Engineer: What surface does the binder cover on our target, the Bacteroidales addiction module toxin RelE?

The target sequence: MNLEFVPSDYFATELKKLAKRYRGLADDYEVFLDSLKENPLQGTEIAPNIRKIRMPITAKGRGKSGGARVITYNAIVAEQEGKIYLLLIYDKADASNVKMNVVKQIVKDLGL

The starting 78-residue minibinder: MDEVIRLLEELLEKTEDPEERRALKRLIRIAKRAREKGDEEKIERLRKYLRMRKKYPGQNARALAAAFLGDAGVEEEE

Here is the predicted structure of the unmutated complex.
């Protein structure tokens, strides 16, 4: 499968913040993309075609902080395109969950 | 060091989107400054970004290059 991962501007902004906070985050992101390529349907579906997926953050250490969460829109089923949109990322330490109206606004802003 | 700059210039030459071109020009300036200073770590970060971009289409410079250059705790790149 020729799968493309499309970061939103929202995702990129938050990833940059995490990269400033945690040394080596870019490597963690690559590992995450590798995992998502092998299992595009991982994580918890929180709305139609929208999933919440764990991304470990190596600099946070083992197990204590819960890493980051990535919110995705999976266009494979929804659009019949080989794309997964990376809508948002957040540090689990900053929030236990994401507000769905925020996620839906991002989807609307992207025209998905 | 010169290989990273050459690869960035090749990408710029093939790129039509104005925002992406602007981002690539900035990366080229950063790479040339790093070569001038002998900053091998920054060159290696740029090489890592280029590898990621080849491996995963869609990881454009406008959106993601800063994450590779802005690792926490050492320097501000922008």
């Amino acid at each position: 499968m020729n799968l493309e991962f499309v970061p939103s501007d929202y995702f990129a902004t938050e990833l940059k913040k995490l990269a400033k906070r945690y040394r080596g985050l870019a490597d963690d992101y690559e590992v995450f993309l590798d995992s998502l390529k092998e299992n595009p349907l991982q994580g918890t579906e929180i709305a139609p075609n929208i999933r919440k997926i764990r991304m470990p953050i190596t600099a946070k250490g083992r197990g204590k902080s819960g890493g980051a969460r990535v919110i995705t829109y999976n266009a494979i089923v929804a659009e019949q395109e080989g794309k997964i949109y990376l809508l948002l990322i957040y540090d689990k330490a900053d929030a236990s969950n994401v507000k769905m109206n925020v996620v839906k606004q991002i989807v609307k802003d992207l025209g998905l | 060091m010169d290989e990273v700059i050459r690869l960035l210039e090749e990408l710029l030459e093939k790129t039509e989107d104005p925002e992406e071109r602007r981002a690539l020009k900035r990366l080229i300036r950063i790479a040339k400054r790093a070569r001038e200073k002998g900053d091998e770590e920054k060159i290696e970060r740029l090489r890592k970004y280029l590898r990621m971009r080849k491996k995963y289409p869609g990881q454009n410079a406008r959106a993601l290059a800063a994450a590779f250059l802005g690792d926490a705790g050492v320097e501000e790149e922008e």

Analyst: It covers a strand and two helices, where the target's F5, P7, Y29 and L33 form a hydrophobic patch beside its acidic D27, E30 and D34. All structures and binding effects here are computed, not measured.

Engineer: Round one makes the binder substitutions E41Q and Y56R. E41 has no stable contact, while Y56 lies against target F5, L33 and K37 and hydrogen-bonds to D34. Is the variant tighter or looser?

Analyst: Predicted far looser, with no reliable placement. Losing the aromatic ring is the likeliest cause. The start remains the baseline, our best design so far.

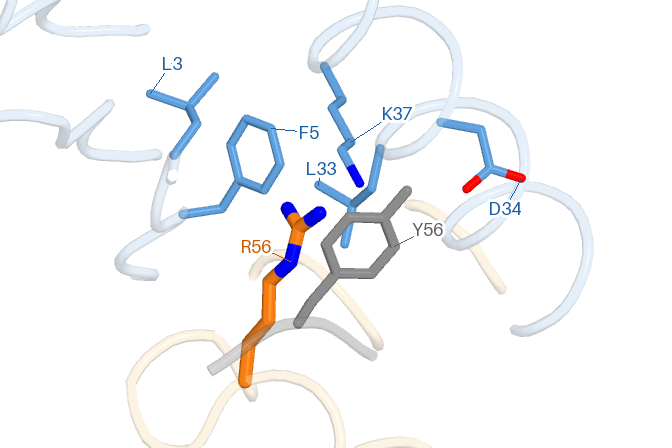
Y56R overlaid on the baseline pose, with the old side chain gray, the new one orange, and target residues including F5, L33 and D34 blue. In every panel, a dashed line is a polar contact in that particular model; only those that persist from model to model count as bonds in the text.

Engineer: D71 and A72, in helix 4, only graze the target around G24 and R23. Do D71E and A72I leave affinity intact?

Analyst: Predicted affinity actually increases, and both are kept. Neither new residue makes much contact, but the binder shifts, pairing E41, R45 and K48 with target R23, D27 and E30, respectively. Those salt bridges may outweigh the contacts R51 and M52 lose.

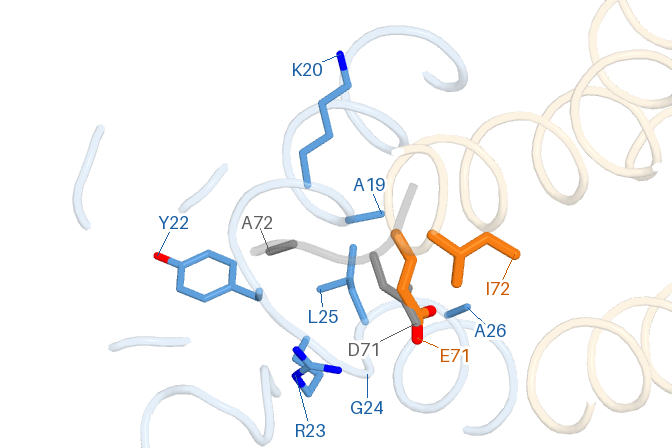
D71E and A72I near target A19, R23, G24 and A26.

Engineer: R45 pairs with target D27, K55 with target E30 and D34, and N60 hydrogen-bonds to target F5 and Y29. Do R45D, K55H and N60L push affinity up or down?

Analyst: Sharply down in the prediction, with no dependable pose. Removing two positive charges and adding a negative one probably suits the acidic patch poorly.

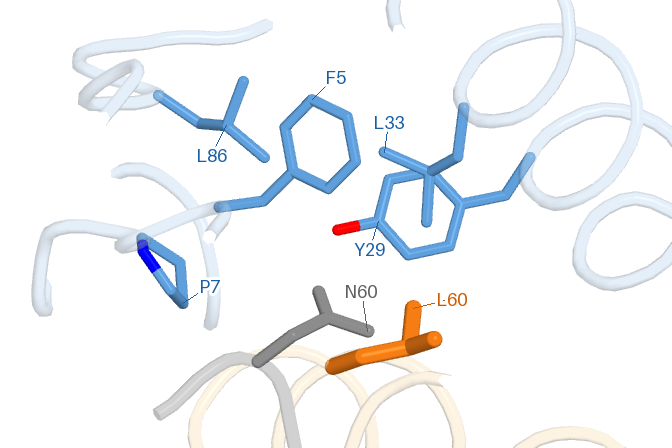
N60L overlaid on the baseline pose near target F5, Y29 and L33.

Engineer: K48 bridges to target D27 and E30, M52 rests on that E30, and G70 skims target K16, A19 and K20. Are K48F, M52Q and G70I beneficial?

Analyst: No, they are predicted to be very detrimental, and placement becomes uncertain. Lost charge pairing or crowding at position 70 could be responsible.

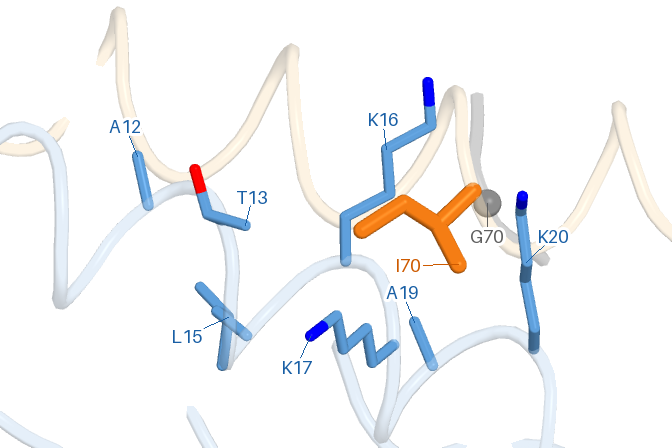
G70I overlaid on the baseline pose near target K16, A19 and K20.

Engineer: What are R45P and L69I likely to do? R45 pairs with target D27, and L69 brushes target K16.

Analyst: They are expected to diminish binding. I69 keeps the light touch, but P45 makes no lasting contact and K48 loses target E30. Proline may also disturb helix 3.

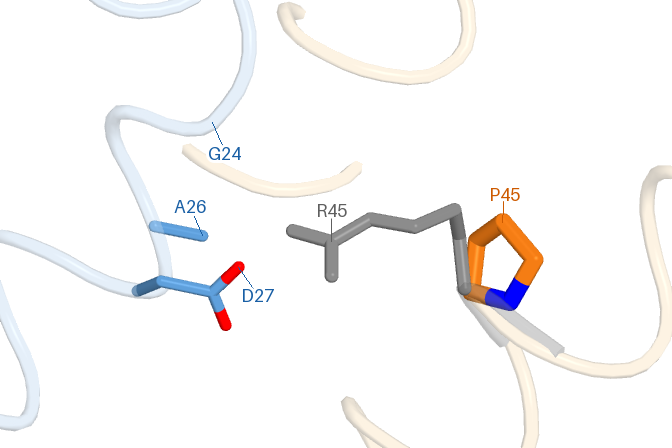
R45P near target G24, A26 and D27.

Engineer: N60 bonds to target F5 and Y29, and F68 sits against target A26. Do N60A and F68Q weaken binding?

Analyst: Yes, greatly, as modelled. A60 keeps the backbone bond to target F5, but Q68 hardly reaches target A26, and R45 and K48 each lose a salt bridge. This round cannot separate the two substitutions.

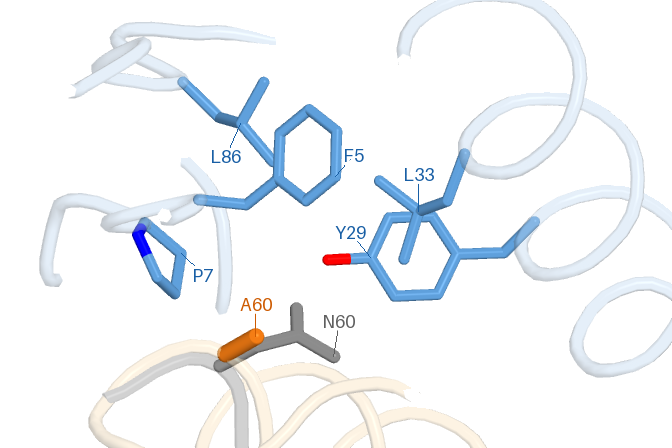
N60A near target F5, P7 and Y29.

Engineer: Q59 contacts target E4 and V6, A63 nestles against target P7, F11 and A12, and A66 grazes target A12 and K16. Tighter or looser with Q59V, A63F and A66E?

Analyst: Predicted much looser. F63 additionally reaches target L15 and Y29, and E66 pairs with target K16, yet N60 loses its hydrogen bonds. The bulky ring may lever the binder off the strand.

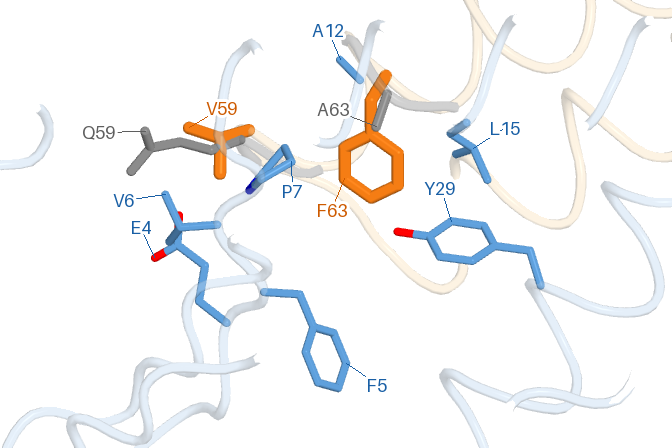
A63F and Q59V near target V6, P7, L15 and Y29.

Engineer: Do R45K and Q59M leave affinity intact? R45 pairs with target D27, while Q59 touches target V6 and bonds through its backbone to target E4.

Analyst: No, computed affinity drops steeply. M59 leans on target E4, K45 has no steady partner, and K48 loses target E30. Positive charge alone may be insufficient at 45, though Q59M could share the blame.

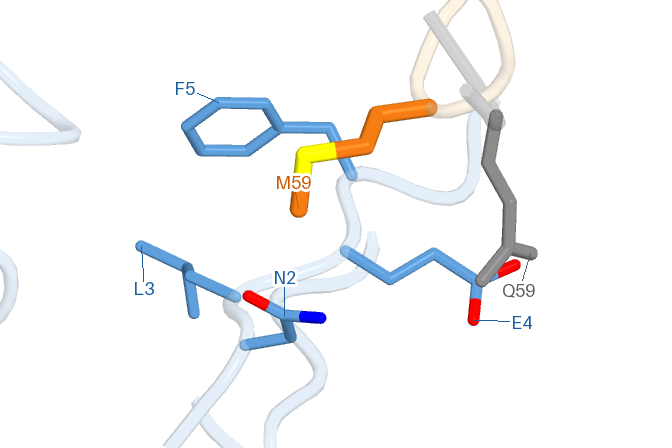
Q59M near target E4 and F5, with the old binder overlaid on the new pose.

Engineer: K25 has no regular contact, N60 bonds to target F5 and Y29, and G70 skims the target helix around K16. Up or down with K25R, N60P and G70Y?

Analyst: Far down, by prediction. Y70 meets target K16 and K20, and P60 meets target P7, but the bond to target F5 is gone. Proline lacks a backbone NH, which could explain that.

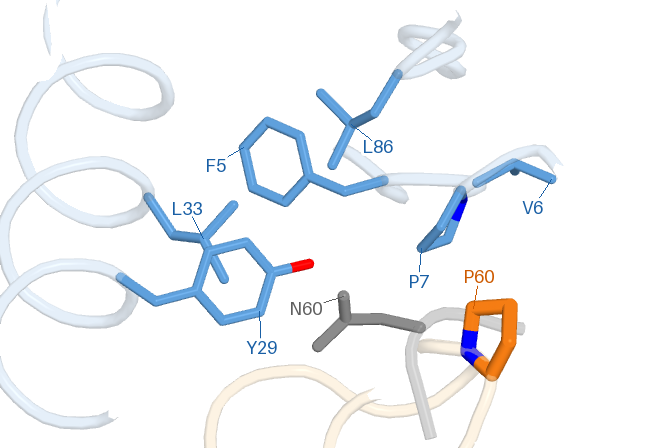
N60P near target F5, P7 and Y29.

Engineer: Are N60F, R62H and A63M beneficial? N60 has those same bonds, R62 pairs with target D9, and A63 faces target P7, F11 and A12.

Analyst: No, they are strongly detrimental in the model. F60 and M63 find more hydrophobic partners, but the bonds at 60 and the salt bridge at 62 vanish. Extra bulk seems a poor replacement.

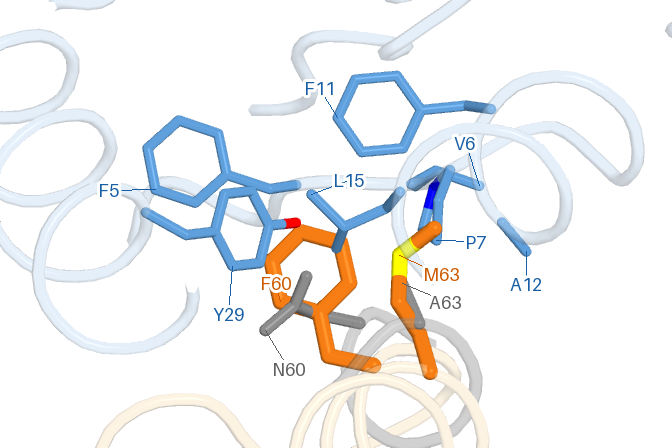
A63M and N60F near target F5, P7, F11 and Y29.

Engineer: What should L7E, N60A and E78Q do? Of the old residues, only N60 engages the target, at F5 and Y29.

Analyst: They are predicted to enhance binding, and all join the baseline. A60 keeps the backbone bond and packs against target F5, while A63 gains target Y29. Alanine may allow a closer fit, although the other substitutions could contribute. This also casts suspicion on F68Q in round six.

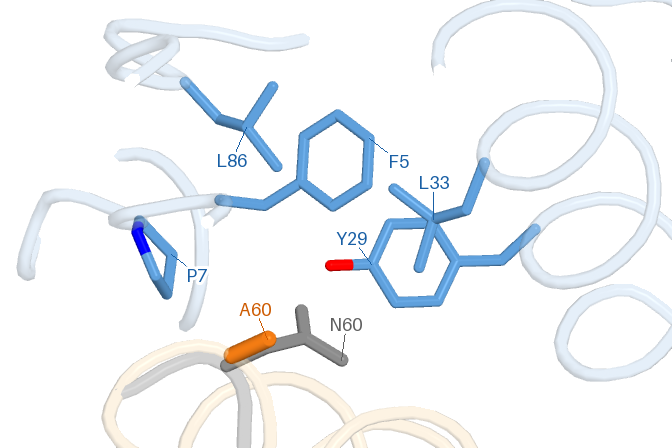
N60A near target F5, Y29 and L33.

Engineer: Q59 contacts target E4 and V6, L64 grazes target Y29, and V74, in the tail, brushes target K20. Do Q59F, L64V and V74P weaken binding?

Analyst: No, predicted binding strengthens, so all carry forward. F59 lies on target V6, V64 stays marginal, and P74 has no stable contact. M52, A66 and A67 gain packing with target Y29, A12 and A26, respectively. Better hydrophobic seating is plausible, but no substitution is isolated.

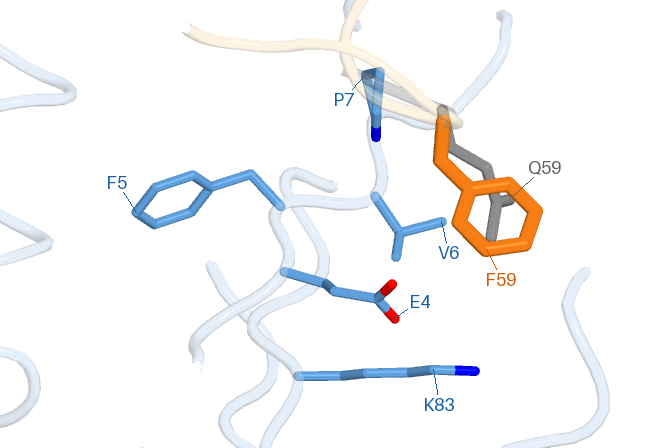
Q59F near target E4, V6 and K83.

Engineer: R45 still pairs with target D27, and A60 hugs target F5. Tighter or looser with R45H and A60T?

Analyst: Far looser in the prediction, without a trustworthy pose. Shorter, mostly neutral histidine probably cannot keep the bridge, and branched threonine may crowd the strand.

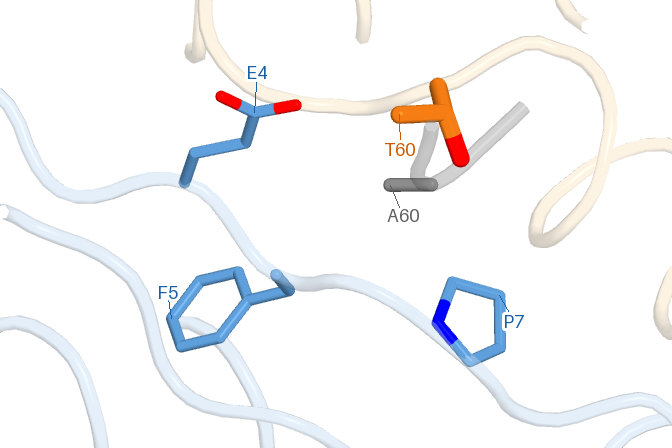
A60T near target E4, F5 and P7.

Engineer: L12, L24 and I43, in helices 1, 2 and 3, have no persistent target contacts. Do L12A, L24I and I43M leave affinity intact?

Analyst: Yes, computed affinity is about the same, presumably because the replacements also stay off the interface. The baseline is unchanged.

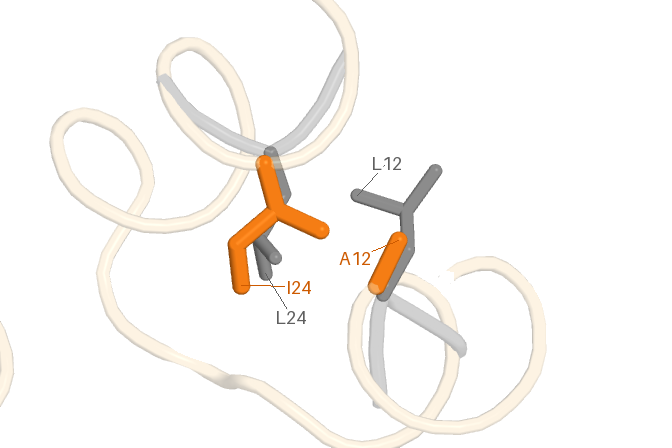
L12A and L24I, with no target residue near enough to draw.

Engineer: R45 pairs with target D27, M52 covers target Y29 and E30, and A66 meets target A12. Up or down with R45Y, M52R and A66D?

Analyst: Predicted far down. R52 bridges to target D27 and E30, but Y45 and D66 make only glancing contact. The binder shifts, K48 loses target E30, and F59 leaves target V6. The new bridges apparently cannot compensate.

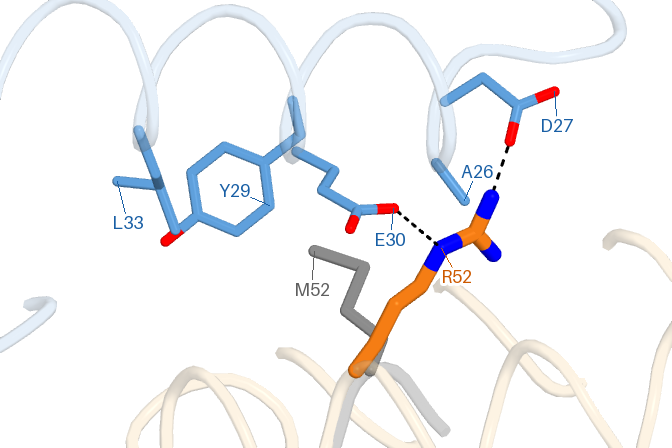
M52R near target D27, Y29 and E30.

Engineer: Y56 holds target F5, L33 and D34, A63 fits against target P7, F11 and Y29, and L69 brushes target K16. Are Y56I, A63L and L69Q beneficial?

Analyst: No, they are predicted to be highly detrimental, leaving no convincing pose. Isoleucine lacks tyrosine's ring and hydroxyl, and leucine may overfill position 63.

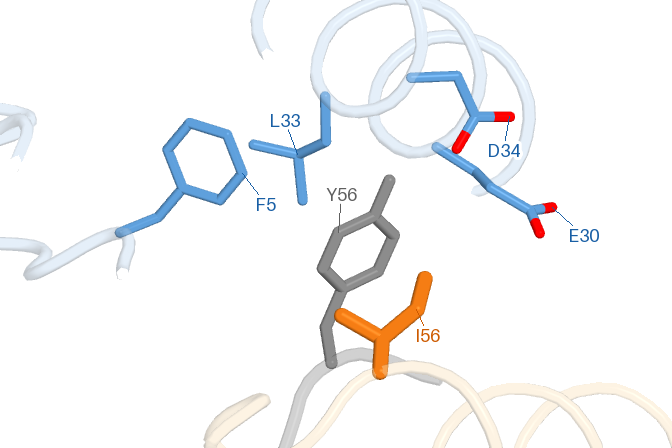
Y56I overlaid on the baseline pose near target F5, L33 and D34.

Engineer: Which design is best overall?

Analyst: The one from round twelve, predicted to bind far better than the start, with a confidently modelled interface. It carries L7E, Q59F, N60A, L64V, D71E, A72I, V74P and E78Q.

Its sequence: MDEVIRELEELLEKTEDPEERRALKRLIRIAKRAREKGDEEKIERLRKYLRMRKKYPGFAARAVAAAFLGEIGPEEEQ

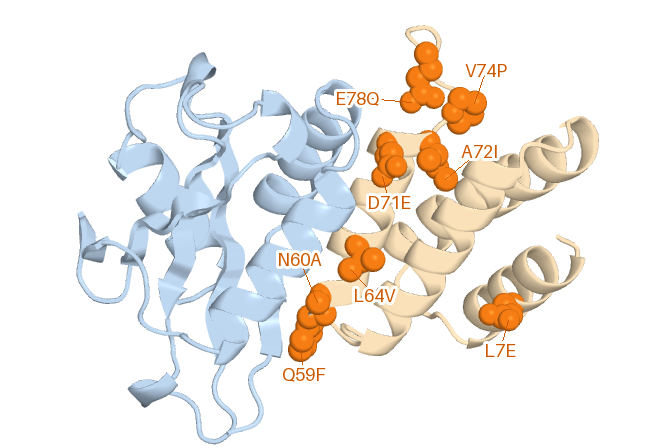
The whole final complex, with the target pale blue, the binder pale orange and side chains changed from the start as orange spheres.

Engineer: What does this target want from a binder?

Analyst: The predictions favor a positive face on helix 3, with R45, K48 and K55 meeting target D27, E30 and D34, and M52 covering target Y29. In the following loop they favor Y56, which combines hydrophobic packing with hydrogen bonds.

Along helix 4 they favor small residues between aromatic ones: F59 on target V6, F68 on target A26, and alanines at 60, 63, 66 and 67. A60 makes the backbone bond to target F5, and R62 pairs with target D9.

They argue against replacing R45, Y56 or F68, enlarging A63, or putting proline, branched or bulky residues at 60. Because substitutions always came in groups, each preference remains an inference.